Reading side-chain substitutions in a minibinder against a thioesterase

A glutamate lies on a strand of the thioesterase from an Acidimicrobiales bacterium, its acidic side chain sharing the surface with a greasy valine and nearby arginines. This mixed patch, along with the strands and loops around it, is the site covered by a helical minibinder of 93 residues. Every structure and outcome described here is a computed prediction, untested by experiment.

The target sequence, which may be one domain of the protein, is: MYRAPCSPVGCSVVSLEPTKTRSVCDVALELGLRGEATMAVTAENTALAHGSGDVDVLSTPALLQLMQQATMSAIAGHLAEGVITAGLRVNVDHLHGSPIGATLHAVATLVRIEGRRLVFEVEATSEDVIVGLGRIVRVRIDREQFLSRL

The starting binder is: SKIKAILNIIIYFINLIKRIIKHLKKMKKRGDSKEFINAVIKYILAYYKEIKSDIKEVKKLAKENGESKKTYRIIRKLEKELKKAYKKFKKVA

The glutamate is target E121, and the binder's Y12, F13 and Y47 gather around it. Along the binder's first helix, I9 rests on target L31 and V111, R19 pairs with target E123, and I20 and H23 lie against target L133 and I130. The second helix brings F36 and V40 to target L95, Y43 to target D93, and E50 and D54 to the target's arginines. Each variant makes one substitution in the binder and is compared with the baseline, the best design up to that point.

I9L, in the first helix, ranks far worse than the starting design. Leucine touches the same target residues as isoleucine, L31 and V111. Elsewhere, binder Y12 loses its contact with V111, while binder I20 and H23 gain contacts around target I130. The contacts offer no clear explanation, though isoleucine branches closer to the backbone and that shape may fit this hydrophobic spot better.

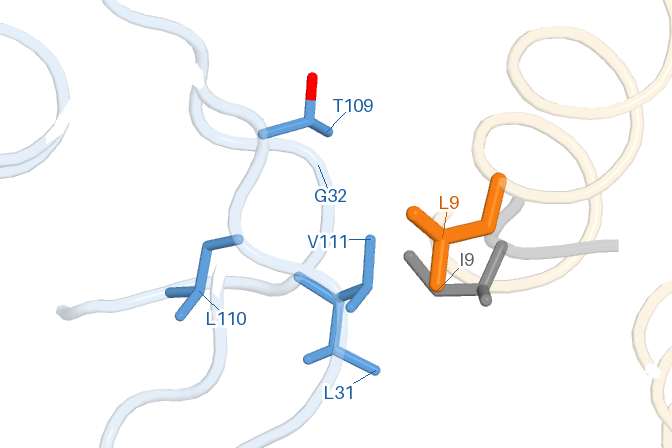
I9L beside target L31 and V111, with the old side chain in gray, the new one in orange and target residues in blue. Throughout, dashed lines are the polar contacts of just the one model drawn; only those that persist from model to model count as bonds in the text.

Y12F, one turn along the helix, ranks worse. The ring still lies against target T109, V111 and E121, so the contacts do not account for the drop. Only a hydroxyl has been removed, which suggests that a polar tip suits these partly polar surroundings even without a steady hydrogen bond.

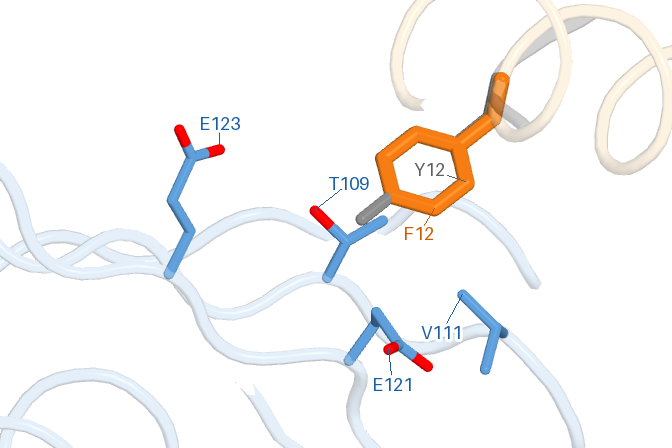
Y12F with target T109, V111, E121 and E123.

For E50Q, in the second helix, the predicted effect is strongly negative. Binder E50 forms salt bridges with target R112 and R135, whereas glutamine keeps no lasting contact with the target. New contacts from binder I20 and H23 around target I130 do not compensate. Since the two side chains are nearly the same size, the missing charge is the likely cause.

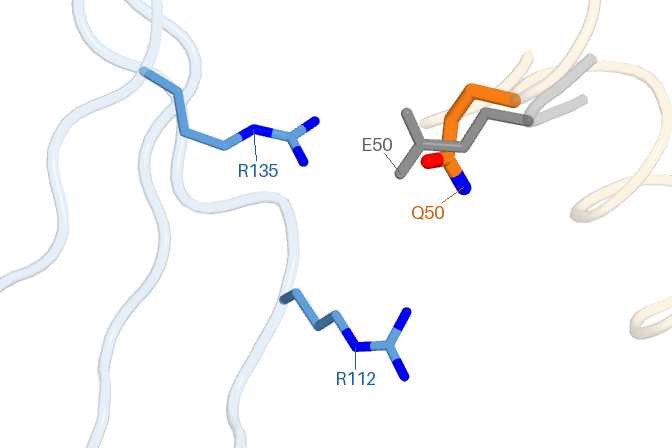
E50Q with target R112 and R135.

H23W ranks worse than the baseline. From the first helix, histidine touches target I130, and the larger tryptophan spreads over H96, D128 and V129 as well. Binder Y12 and R30 also gain hydrogen bonds, to target E123 and H96 respectively. The contacts alone would suggest a gain, a reminder that covering more surface need not improve a design.

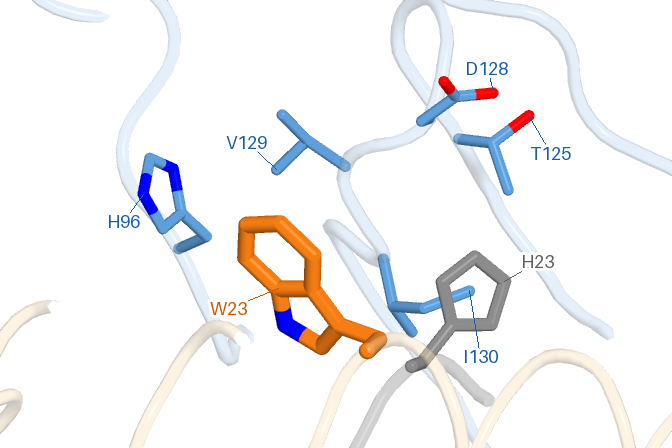
H23W among target H96, D128, V129 and I130.

With L16I, the design ranks far worse. Leucine, in the middle of the first helix, only grazes target E121 and E123, while isoleucine settles against E121. That contact hardly explains so large a drop. Isoleucine is less favorable in helices than leucine, so the cost may arise within the binder itself.

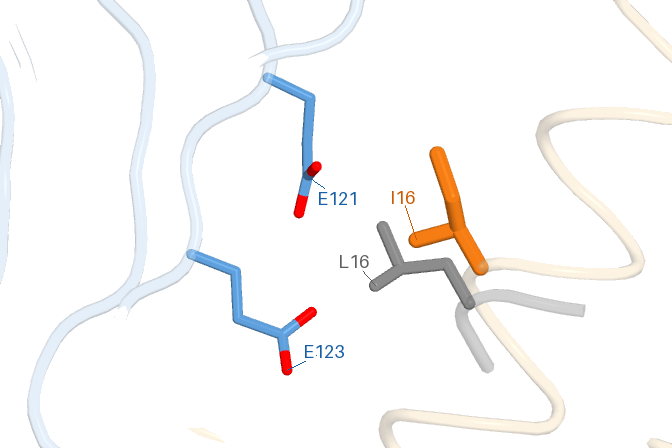
L16I near target E121 and E123.

Y43L, in the second helix, has a large negative predicted effect. Tyrosine lies across target D93, L133 and G134 and hydrogen bonds to both D93 and the backbone of L133. Leucine retains only the packing against L133, and binder Y12 loses touch with target V111. A purely hydrocarbon side chain appears to be a poor neighbor for the aspartate.

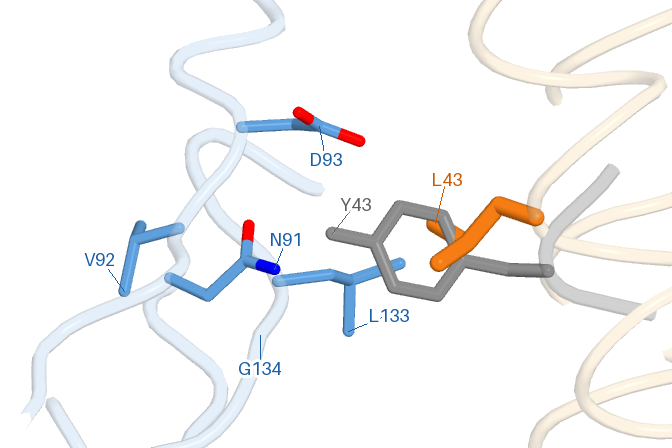
Y43L with target D93, L133 and G134.

R19E also ranks far worse. Arginine reaches from the first helix to form a salt bridge with target E123, but glutamate finds no stable partner. Binder I20 and H23 pick up contacts with target I130 and V129, without rescuing the variant. Reversing the charge removes an attraction and probably adds repulsion between two acids.

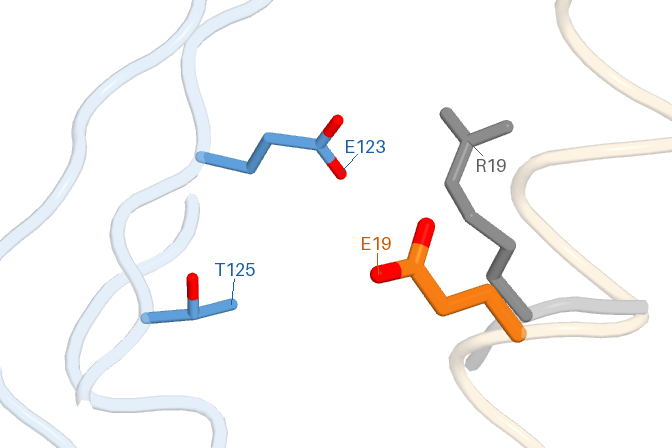
R19E opposite target E123 and T125.

For Y43F, the predicted effect is strongly negative. Phenylalanine preserves the packing against target D93, L133 and G134, but has no hydroxyl with which to make tyrosine's hydrogen bonds. This is a cleaner comparison than leucine provides, because the ring stays in place. It suggests that binder position 43 needs to hydrogen bond as well as fill space.

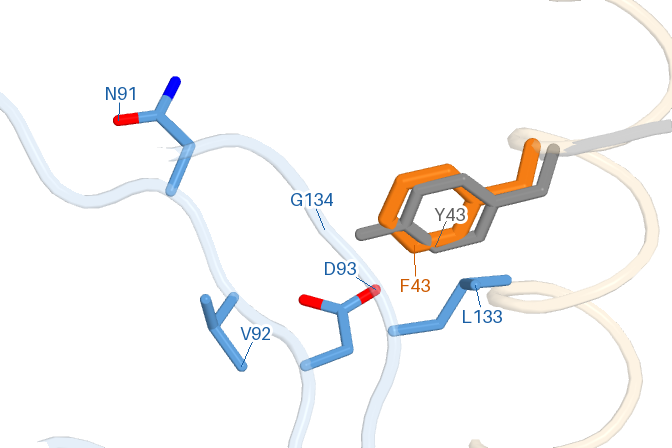
Y43F against target D93, L133 and G134.

F36W, early in the second helix, ranks worse. Tryptophan keeps phenylalanine's contact with target L95 and adds a hydrogen bond to the backbone of target H94, while binder I20 and H23 gain contacts with target I130 and V129. These additions leave the result unexplained, although the bulkier ring may be awkward to accommodate.

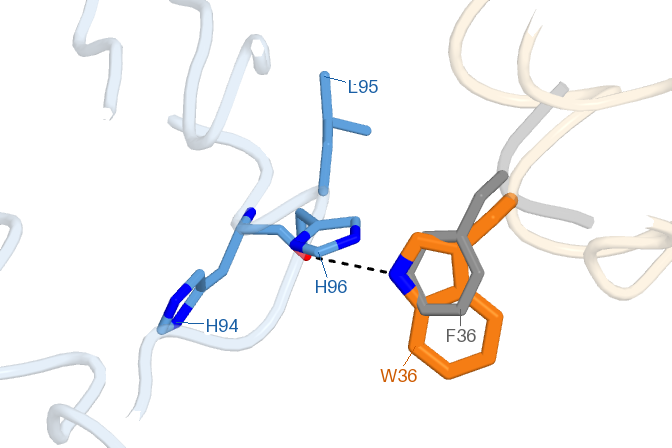
F36W beside target H94, L95 and H96.

Y43H ranks better and becomes the baseline. Histidine keeps the hydrogen bond to target D93 and the packing on L133, while giving up tyrosine's bond to the L133 backbone and its packing on D93 and G134. Binder L16 now rests against target E121. Both side chains that fare well here hydrogen bond to D93, unlike leucine and phenylalanine, so that bond is probably the key feature. Why histidine surpasses tyrosine is less clear, but its smaller ring may reach the aspartate with less crowding.

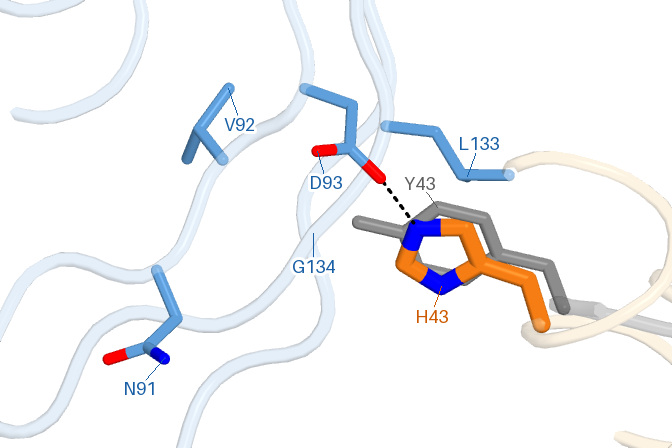
Y43H with target D93, L133 and G134.

K26R, made on the baseline that now carries H43, ranks about the same and is not carried forward. Lysine, late in the first helix, only brushes the target loop residue D128, and arginine hydrogen bonds to its backbone. Both offer a flexible positive charge, and the added bond seems to be worth little at this edge of the site.

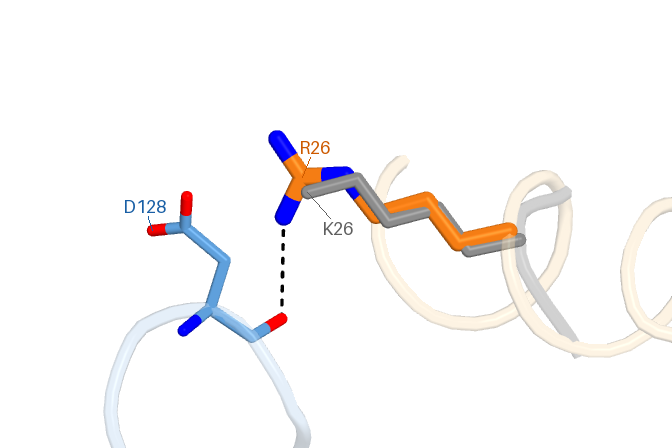
K26R near target D128.

The predicted effect of H23F is strongly negative. Phenylalanine touches target I130 just as histidine does, though binder L16 slips away from target E121. The contacts at position 23 do not explain the drop. Histidine and tryptophan both have a polar ring nitrogen and both fare better than phenylalanine, so a small, polar ring may suit this spot beside the target's loop.

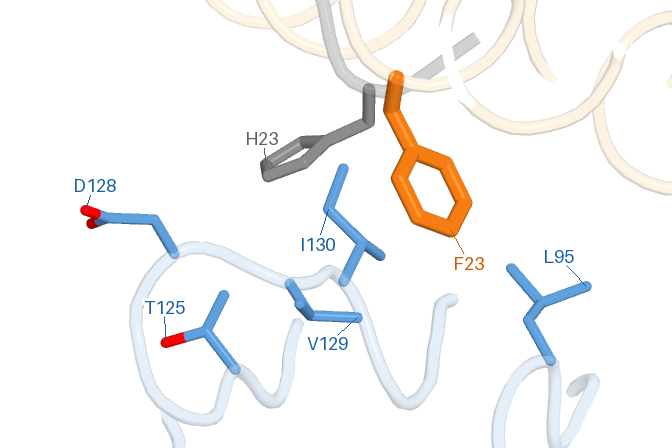
H23F with target D128, V129 and I130.

R30I, at the end of the first helix, ranks far worse. Arginine makes only glancing contact with target H96 and V129, and isoleucine has no consistent contact at all, although binder H23 gains one with V129. So little is lost at the interface that the cause may lie elsewhere, perhaps in placing a hydrophobic group where a charged one is more comfortable.

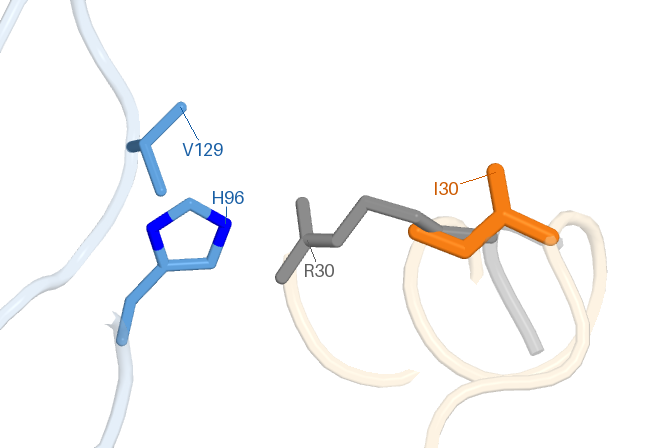
R30I near target H96 and V129.

R30L likewise has a large negative predicted effect. Leucine, too, loses arginine's light touch on target H96 and V129. Because leucine sits well in helices, isoleucine's branching cannot be the whole explanation. The pair of results points to a preference for arginine's length or charge, without separating the two.

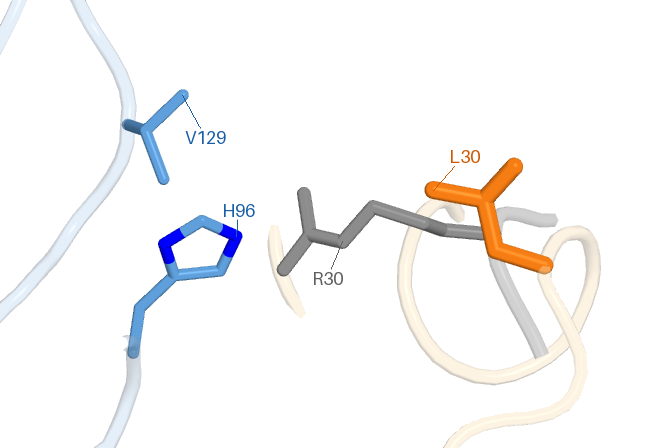
R30L near target H96 and V129.

A39G, in the second helix, ranks far worse. Alanine lies just within reach of target D93 and L95, whereas glycine only skims L95, and binder L16 loses its contact with target E121. Glycine makes helices more flexible, so it may loosen the turn that presents binder H43 to the target.

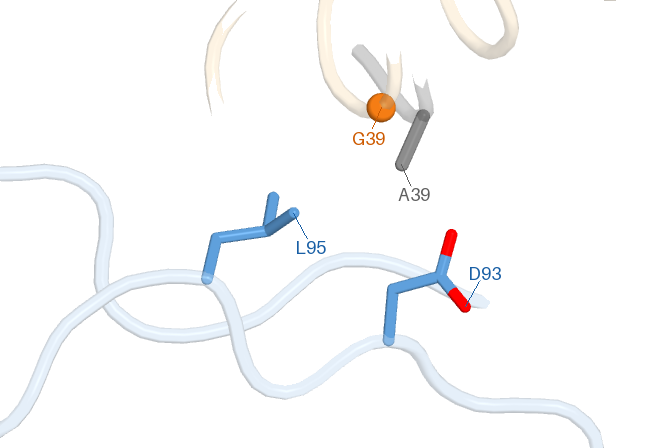
A39G beside target D93 and L95.

For F36S, the predicted effect is neutral, and the baseline keeps phenylalanine. Serine trades the ring's packing on target L95 for a hydrogen bond to that residue's backbone. Binder A39 gains a contact with target D93, while binder A5 loses one with target L31. Taken with the tryptophan result, this suggests that position 36 tolerates shrinking more readily than growing.

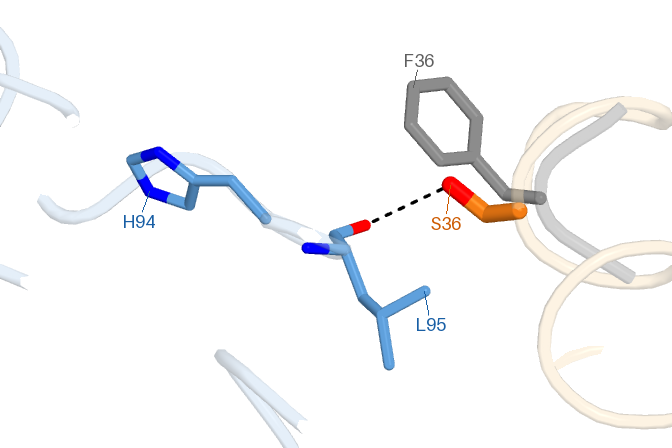
F36S with target H94 and L95.

F13Y, in the first helix, ranks better and joins H43 in the baseline. Before the substitution, phenylalanine packs against target V111. Tyrosine keeps that contact, packs on target E121 and hydrogen bonds to both E121 and R135. Meanwhile, binder Y47 loses its hydrogen bond to E121, binder L16 its packing there, and binder A5 its contact with target L31. The gain plausibly comes from a side chain that matches both kinds of surface, with a ring for the valine and a hydroxyl for the charged pair.

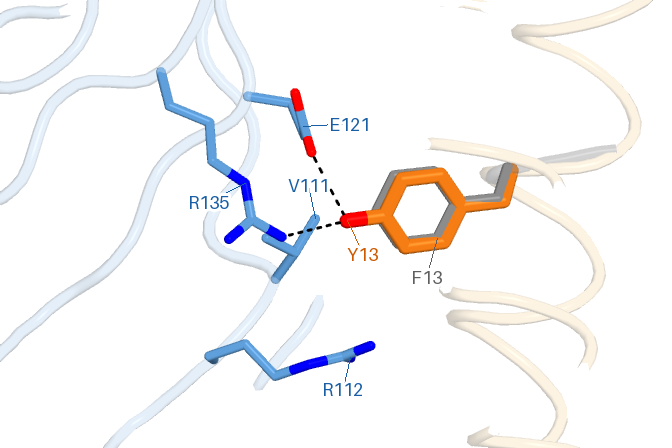
F13Y among target V111, R112, E121 and R135.

I9M ranks worse than this updated baseline. Methionine touches target L31 and V111 as isoleucine does, and binder H43 gains a hydrogen bond to the backbone of target L133. The contacts again give no reason for the loss. With leucine also falling short, isoleucine's compact, early-branching shape seems to matter beyond its hydrophobicity.

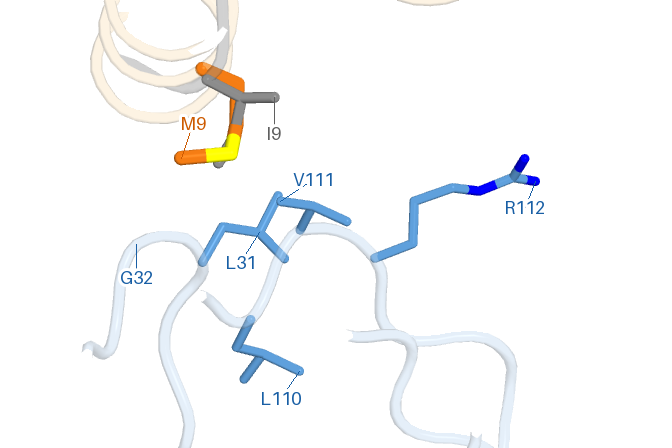
I9M beside target L31 and V111.

The best design overall carries Y43H and F13Y. It ranks far better than the start, and its interface is predicted with confidence. In that model, the unchanged binder K26 also forms a salt bridge with target D128.

Its sequence is: SKIKAILNIIIYYINLIKRIIKHLKKMKKRGDSKEFINAVIKHILAYYKEIKSDIKEVKKLAKENGESKKTYRIIRKLEKELKKAYKKFKKVA

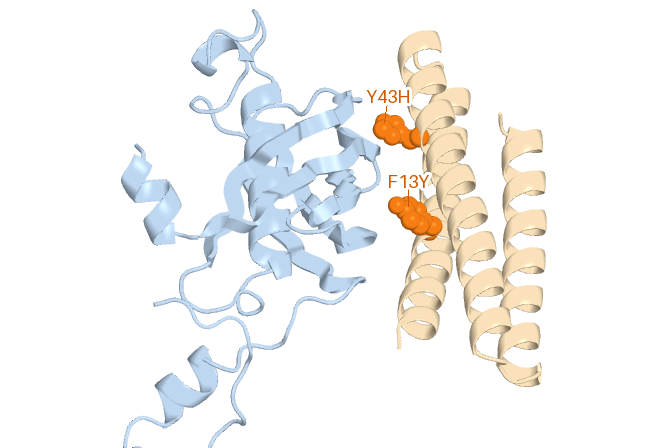
The final complex, with the target in pale blue, the binder in pale orange and the side chains changed by F13Y and Y43H as orange spheres.

Against this target, the predictions favor rings that combine packing with a polar group. Binder position 43 calls for a hydrogen bond to target D93, best supplied by histidine among the residues tried. Position 13 favors tyrosine, spanning target V111, E121 and R135. Tyrosine is also preferred at 12 and histidine at 23, and plain phenylalanine ranks lower at each of these positions.

The predictions also favor matched charges, with binder E50 facing target R112 and R135 and binder R19 facing target E123. The hydrophobic patch at target L31 and V111 is best served by isoleucine at 9. Binder I20, V40, Y47 and D54 contribute contacts too, but no variant tests them. Binder L16, R30 and A39 are worth keeping despite their slight contact with the target, while 26 accepts arginine and 36 accepts serine.

The changes to avoid, by these predictions, are neutralizing or reversing the paired charges, stripping polar groups from the rings, and introducing tryptophan at 23 or 36, isoleucine at 16, a hydrophobic side chain at 30 or glycine at 39. Extra contacts alone do not reliably raise a design's rank, and the substitutions that help here place a polar group where the target offers it a partner.